# Substitutions in a minibinder directed at a Burkholderia globin

The target was a globin from Burkholderia.

Target sequence: MTNYEEIFLESYRRLTGDDNGELFFDRFYDIFLNTSTDIRAKFAHTEMTRQKQMMRKSFFHLLNLYRTKVTSDYLERIAVEHGPARLAIPEYMFNAWRSAILATVRELDARHFDVTVEIAWAMTIAPGLEFMRQMSTHGTRENASAEPSPAGPVAGKQP

Starting binder sequence: MKEFKLTQELTLIFREIYERFKDQGLTAKELAKMFLAYIAELDVDPSLIEVVEENGRIIIKVYEN

A model of the two together, with the target as the first chain:
């Protein structure tokens, strides 16, 4: 039986292991910000070096959500710290985020990329994305109406 | 028979992967086999799999031999 967790971890190590993910997230943001003018505009006043550092840390916590079924303290703090709870991040931005991650993997892991690598990545990030979508529409734990938006895939904008 | 109703996110992922690889010969049944290996730790022959869409969600049906 195919071990998608091992496939993901081997790909993740290939792509992030030598430089703590610097190249991976540089390329990810290049792809993501070129998805649409709306997305680019949301980052117009963002200091991108800091944003990439925060994304590297947030991404690790997002990946761990699927394993525990429990939101990490870090993800909840990011959600609280990044603005009003009324950030209803549009569906298209979550989709664009997922697509940009997968496109980055396809480009940088091209020697190993196939349907199993794509499934491994897509499935590993899916629980965290579902959590972030739920936070943007229903809030954290049903009562996060006054809380900042989740860190999600796009939370780099200053209030 | 067993049914596995994909979440909204998994349904979107299934569609995107199918569209990306269908012209390379990937069938919906083969893709569903890969999904079942991940979400349910099952190894099912594609001939026992039916993939249907209902109310915007993909349902993977697994028949007994």
């Amino acid at each position: 039986m195919t071990n998608y967790e091992e496939i993901f971890l081997e790909s993740y190590r290939r792509l992030t292991g030598d430089d703590n993910g610097e190249l991976f997230f540089d390329r990810f943001y290049d792809i993501f910000l070129n998805t649409s003018t709306d997305i680019r505009a949301k980052f117009a006043h963002t200091e991108m070096t800091r944003q990439k550092q925060m994304m590297r840390k947030s991404f690790f916590h997002l990946l761990n959500l699927y394993r525990t079924k429990v939101t990490s303290d870090y993800l909840e703090r990011i959600a609280v710290e990044h603005g009003p709870a009324r950030l209803a991040i549009p569906e298209y931005m979550f989709n664009a985020w997922r697509s940009a991650i997968l496109a980055t993997v396809r480009e940088l892991d091209a020697r190993h990329f196939d349907v199993t690598v794509e499934i491994a990545w897509a499935m590993t990030i899916a629980p965290g994305l579902e959590f972030m979508r739920q936070m943007s529409t229903h809030g954290t734990r049903e009562n996060a109406s006054a809380e900042p938006s989740p860190a999600g895939p796009v939370a780099g904008k200053q209030p | 028979m067993k049914e596995f109703k994909l979440t909204q996110e998994l349904t979107l992922i299934f569609r995107e992967i199918y569209e990306r690889f269908k012209d390379q010969g990937l069938t919906a049944k083969e893709l569903a086999k890969m999904f079942l290996a991940y979400i349910a730790e099952l190894d099912v022959d594609p001939s026992l799999i039916e993939v249907v869409e209902e109310n915007g969600r993909i349902i993977i049906k697994v028949y007994e031999n």

All structures were models, and every effect on binding was predicted from them rather than measured.

## 1. Phe21Tyr

Phe21, in binder helix 1, rested against target Asp114 and Val115. Under Phe21Tyr, predicted affinity rose above that of the starting design. Tyr21 kept the Val115 contact and formed a hydrogen bond to target Glu118. The added hydroxyl probably supplied a polar partner for the carboxylate while the ring preserved nonpolar packing. This mutant became the reference, the design on which further substitutions were made and against which they were judged.

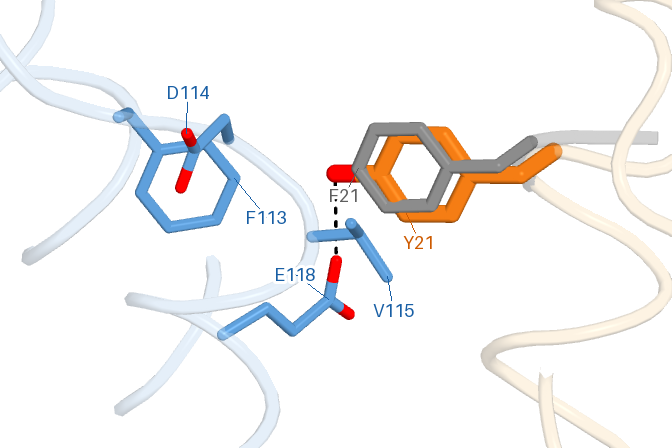
Phe21Tyr near target Asp114, Val115 and Glu118, with the old side chain gray, the new one orange and target residues blue. Here and below, any dashes link polar atoms that lie close in one sampled model; only those that persist from model to model count as bonds in the text.

## 2. Glu9Lys/Glu16Ser/Arg20Val

In binder helix 1, Glu9 formed salt bridges with target Arg98 and Arg133, Glu16 with Arg98, and Arg20 with Glu118. The three substitutions produced far weaker predicted binding. The mutant could not be placed reliably on the target. Reversing one charge and removing two probably spoiled the electrostatic match, although the individual effects were not separated.

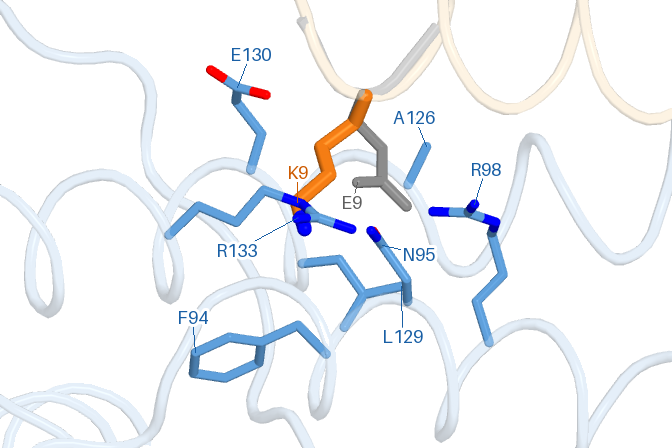
Glu9Lys, superimposed on the earlier design's pose, near target Arg98, Glu130 and Arg133.

## 3. Asp43Glu

Asp43, in a binder loop, only grazed target Met1. With Asp43Glu, the binder likely ranked alongside the reference in predicted affinity. The longer side chain lay against Met1 with its charge unchanged, but contact with a chain terminus apparently added little. The substitution was not retained.

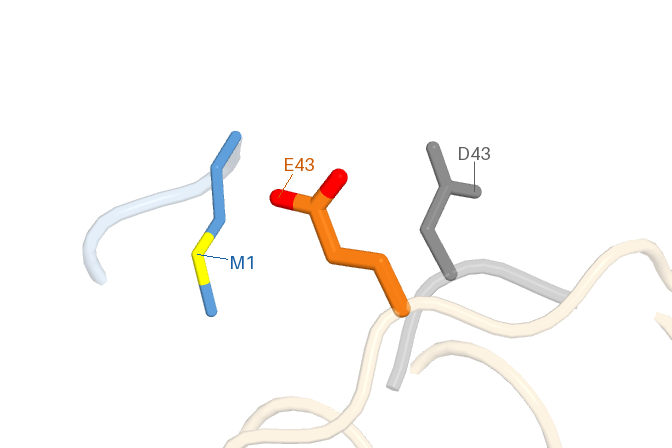
Asp43Glu beside target Met1.

## 4. Tyr21Ile/Leu26Val/Leu42Met

Binder Tyr21 contacted target Val115 and hydrogen-bonded to Glu118, while the loop residues Leu26 and Leu42 brushed target Val115 and Met1, respectively. Against the target, this mutant was predicted to perform far worse than the reference.

Ile21 still touched Val115 but lacked the hydrogen bond, Val26 had no consistent target contact, and Met42 remained marginal. Binder Arg20 also stopped packing against Glu118, although binder Ala37 gained contact with target Tyr4. Poorer engagement of Glu118 was a plausible cause, but the loop substitutions may have contributed.

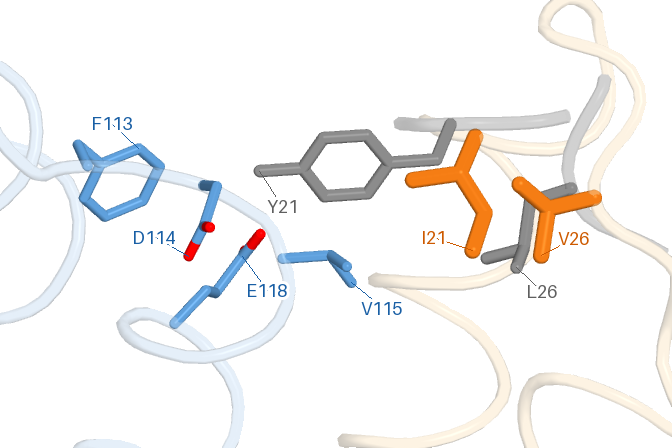
Tyr21Ile and Leu26Val near target Val115 and Glu118.

## 5. Leu10Gln

Leu10, in binder helix 1, lay against target Met123. Under Leu10Gln, predicted affinity went up sharply. Gln10 kept that contact, and binder Ile13 now reached Met123 as well. Glutamine can pack through its methylene groups while exposing its amide to water, and it may have let the helix settle more favorably, though the contacts only partly explained so large a gain. This mutant became the reference.

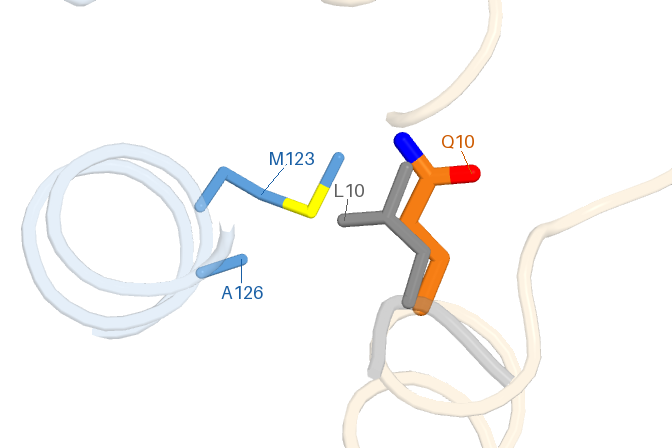
Leu10Gln near target Met123 and Ala126.

## 6. Ala37Leu

Ala37, in binder helix 2, made glancing contact with target Met1 and Tyr4. Ala37Leu left predicted binding essentially unaltered. Leu37 packed against target Thr2 and Tyr4, suggesting that there was room for a larger side chain here but little reward for it. Alanine was kept.

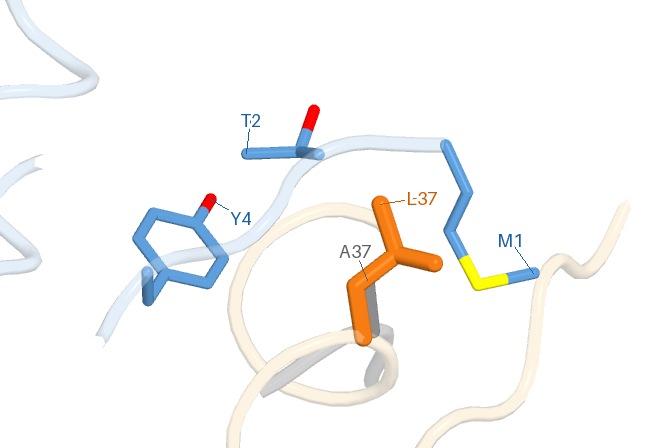
Ala37Leu beside target Met1, Thr2 and Tyr4.

## 7. Tyr38Asp/Glu41Lys/Asp43Ala

Tyr38, in binder helix 2, packed against target Tyr4 and Met123 and hydrogen-bonded to the Met123 backbone. In the following loop, Glu41 skimmed target Met1 and Asp43 rested against it. With all three replaced, the binder ranked above the reference in predicted affinity.

Asp38 kept the Tyr4 contact and formed a hydrogen bond with target Tyr66, while Lys41 and Ala43 scarcely met Met1. Pairing a carboxylate with the tyrosine hydroxyl may have helped, but so may the altered loop charge. All three substitutions were carried into the new reference.

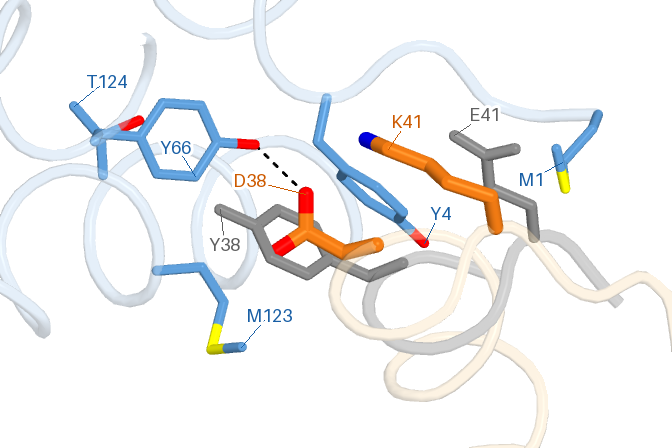
Tyr38Asp and Glu41Lys near target Met1, Tyr4, Tyr66 and Met123.

## 8. Ile13Glu/Phe35Tyr/Lys41Arg

Binder Ile13 (helix 1) sat against target Ala122 and Met123, Phe35 (helix 2) also contacted Met123, and loop residue Lys41 grazed target Met1. This mutant was predicted to perform far worse against the target than the reference. No dependable binding arrangement emerged. Placing a carboxylate and a hydroxyl at a nonpolar patch probably carried a cost in shedding water, though neither was tested alone.

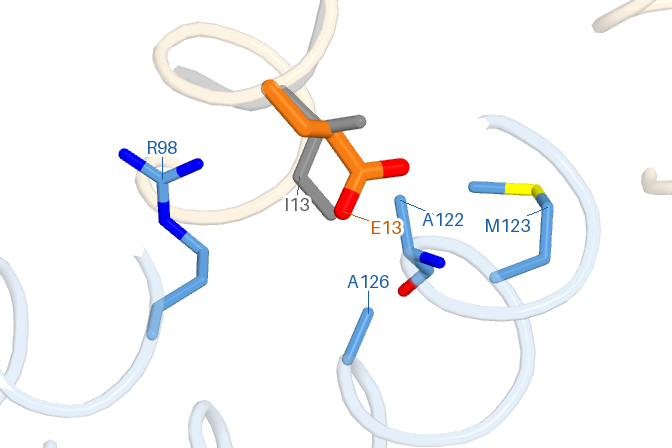
Ile13Glu near target Arg98, Ala122, Met123 and Ala126.

## 9. Ala43Glu/Leu48Lys/Glu54Lys

Binder loop residue Ala43 lay just within reach of target Met1, whereas Leu48, in a loop, and Glu54, in strand 2, had no persistent target contact. Under these substitutions, predicted affinity held steady. Glu43 leaned on Met1 and neither lysine engaged the target, suggesting that charge changes at these outlying positions mattered little. The reference was unchanged.

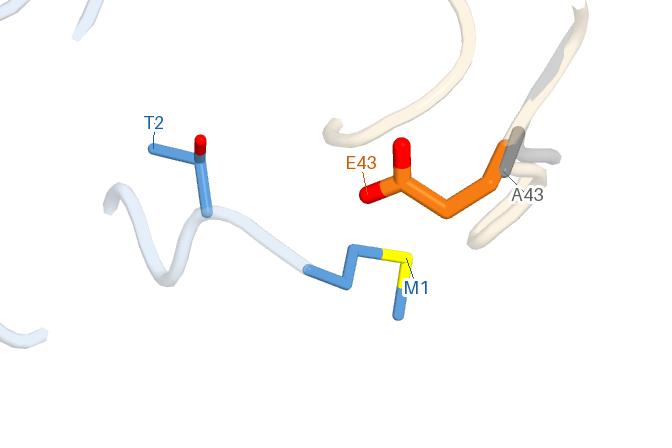
Ala43Glu beside target Met1 and Thr2.

## 10. Met34Trp

Met34, in binder helix 2, packed against target Val115 and Ile119. Met34Trp produced much weaker predicted binding. Trp34 touched the same residues, but binder Ala37 lost contact with target Met1. The rigid indole may have fitted less well than flexible methionine, though the contacts alone did not account for the size of the loss.

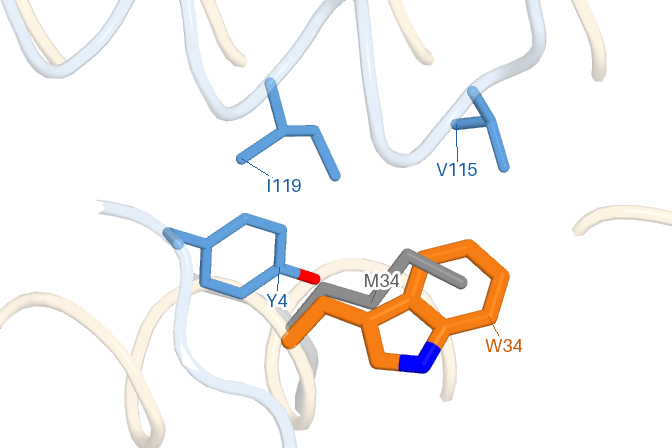
Met34Trp near target Tyr4, Val115 and Ile119.

## 11. Glu16Asp

Glu16, in binder helix 1, formed a salt bridge with target Arg98. With Glu16Asp, the binder was expected to rank level with the reference. The shorter Asp16 hardly reached Arg98, so this bridge appeared dispensable, perhaps because binder Glu9 also paired with that arginine. Glu16 was kept.

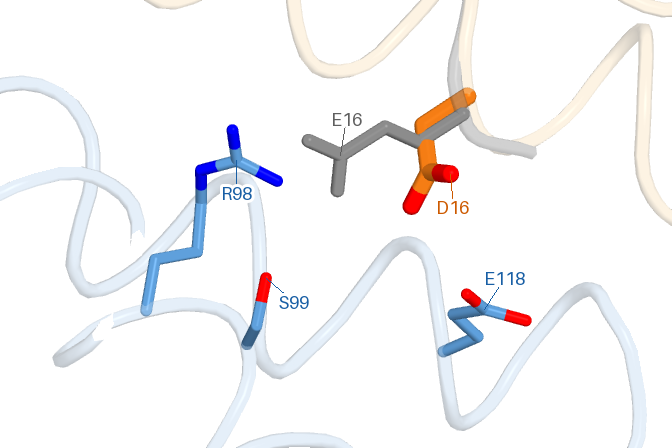
Glu16Asp near target Arg98, Ser99 and Glu118.

## 12. Leu12Arg/Ile13Gln/Arg20Asn

Along binder helix 1, Leu12 lightly touched target Asn95, Arg98 and Arg133, Ile13 packed against Ala122 and Met123, and Arg20 paired with Glu118. Against the target, this mutant fared far worse than the reference in the predictions. Its position on the target was uncertain. Possible causes were a new positive charge near target arginines, a polar amide at the nonpolar patch, and removal of the Glu118 salt bridge.

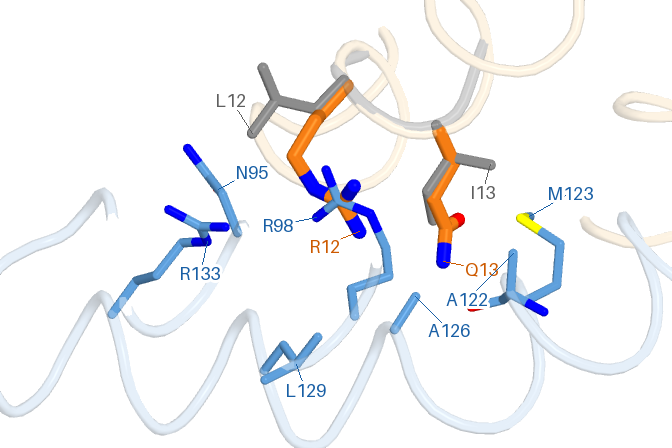
Ile13Gln and Leu12Arg, superimposed on the earlier design's pose, near target Arg98, Ala122, Met123 and Arg133.

## 13. Leu31Asp

Leu31, in binder helix 2, made only slight contact with target Ile119. Under Leu31Asp, predicted affinity fell steeply. The complex could not be modelled with confidence. So slight a contact hardly explained the result; aspartate may have destabilized the binder's own helical packing or brought a charge too close to a nonpolar surface.

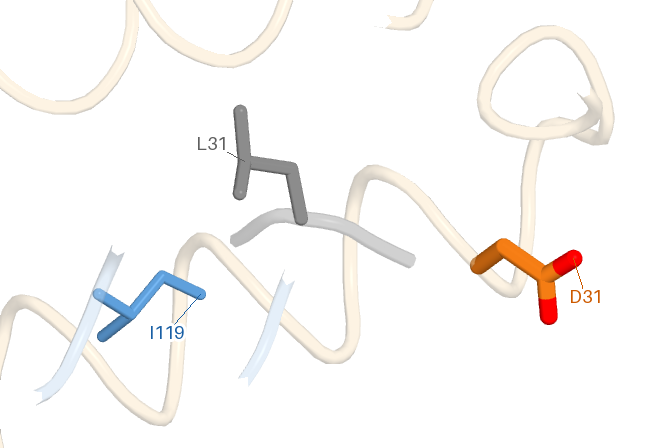
Leu31Asp, superimposed on the earlier design's pose, beside target Ile119.

## 14. Phe35Trp

Phe35, in binder helix 2, rested on target Met123. Phe35Trp produced a large drop in computed binding strength. Trp35 still contacted Met123, but packing was lost between binder Gln10, Met34 and Asp38 and target Met123, Val115 and Tyr4, respectively. New packing of binder Glu9 against target Arg98 did not compensate. The larger ring probably pushed neighboring side chains away from the target.

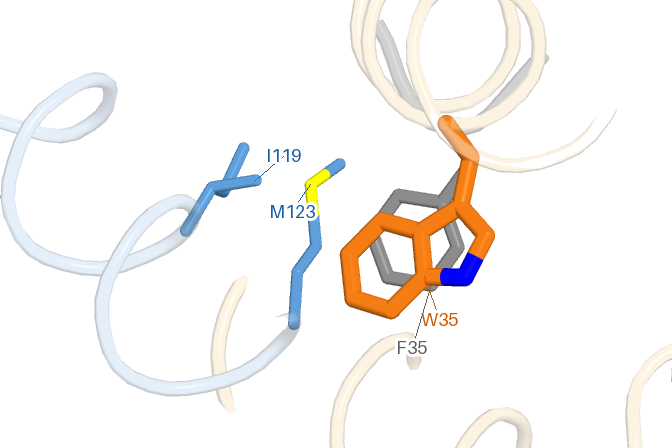
Phe35Trp near target Ile119 and Met123.

## 15. Leu12Gln/Ile17Val/Arg20His

In binder helix 1, Leu12 skirted target Asn95, Arg98 and Arg133, Ile17 packed against Glu118 and Ile119, and Arg20 formed a salt bridge with Glu118. With these substitutions, the binder ranked far below the reference in predicted affinity. Gln12 hydrogen-bonded to Arg133, but Val17 no longer reached Ile119, and His20 only grazed target Arg106 and Glu118. The lost packing and ion pair probably outweighed the new hydrogen bond.

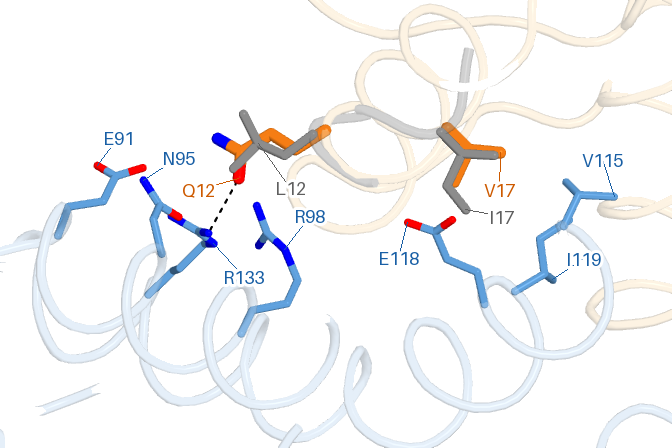
Leu12Gln and Ile17Val near target Arg98, Glu118, Ile119 and Arg133.

## 16. Arg20Glu

Binder Arg20 paired with target Glu118 but also lay near the like charge of target Arg106. Against the target, Arg20Glu was predicted to perform far worse than the reference. Glu20 formed a salt bridge with Arg106 and now faced a like charge in Glu118, while binder Glu9 gained packing against target Arg98. The two ion pairs were apparently not interchangeable, with Glu118 the more valuable partner.

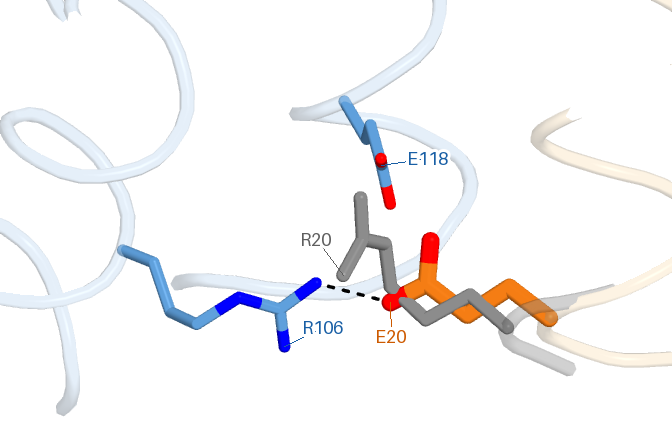
Arg20Glu near target Arg106 and Glu118.

## 17. Ile17His

Ile17, in binder helix 1, lay against target Glu118 and Ile119. Under Ile17His, predicted affinity went down markedly. His17 kept both contacts and added a hydrogen bond to Glu118, but binder Arg20 lost its packing against Glu118, as did binder Met34 against Ile119. The flat, polar ring probably disturbed a fit better served by isoleucine.

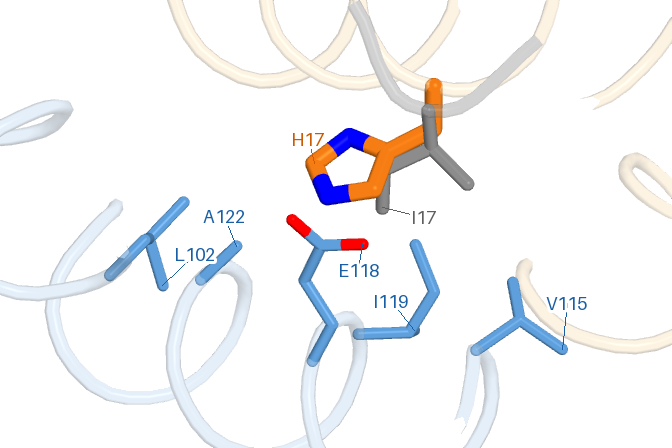
Ile17His near target Val115, Glu118, Ile119 and Ala122.

## 18. Leu12Gln/Arg20Gln/Tyr21Lys

Binder Leu12 made marginal contact with target Asn95, Arg98 and Arg133. Further along helix 1, Arg20 and Tyr21 both engaged target Glu118, and Tyr21 also covered Val115. The three substitutions produced far weaker predicted binding. Gln12 packed against Arg98 and binder Gln8 against Arg133, but Gln20 and Lys21 scarcely reached Glu118. Losing the salt bridge, hydrogen bond and aromatic packing together was the likely cause.

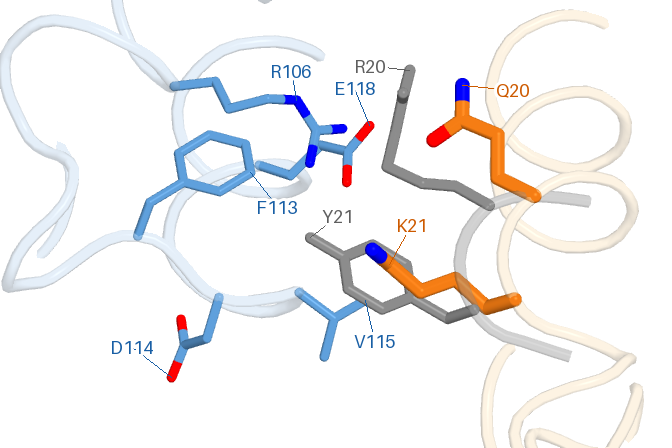
Tyr21Lys and Arg20Gln near target Arg106, Val115 and Glu118.

## Final design and target preferences

The best design was mutant 7, which carried Leu10Gln/Phe21Tyr/Tyr38Asp/Glu41Lys/Asp43Ala relative to the start. It was predicted to bind far better than the starting design, and its interface was modelled with confidence.

Final binder sequence: MKEFKLTQEQTLIFREIYERYKDQGLTAKELAKMFLADIAKLAVDPSLIEVVEENGRIIIKVYEN

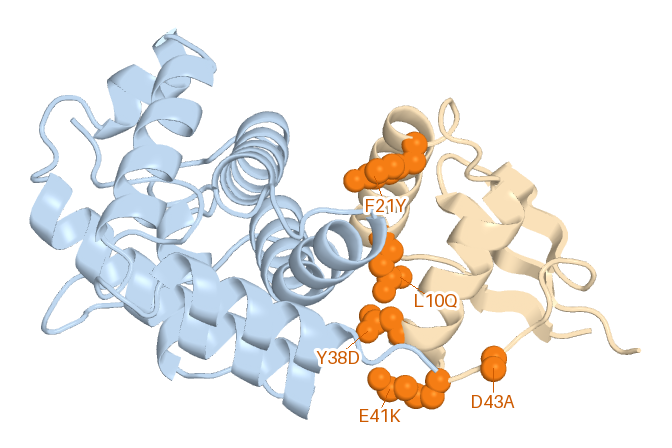
The final complex, with the target pale blue, the binder pale orange and side chains that differ from the start as orange spheres.

The predictions favored closely fitted nonpolar side chains over target Val115, Ile119, Ala122 and Met123, supplied by binder Ile13, Ile17, Met34 and Phe35, with Leu31 nearby. At binder position 10, also against Met123, glutamine was strongly preferred to leucine.

Around this patch, they favored matched polar partners: binder Arg20 and Tyr21 for target Glu118, and probably binder Glu9 for target Arg98 and Arg133 and binder Asp38 for target Tyr66. Positions 9 and 38 were changed only in combination, so their roles were less certain. Shortening binder Glu16 or adding contact at the target's N-terminus made little difference.

The predictions argued against tryptophan at binder positions 34 and 35, charge reversal at 20, and polar or charged replacements at 17, 31 and probably 13. A new hydrogen bond or salt bridge did not by itself improve predicted binding when the central packing or the pairing with target Glu118 was disturbed.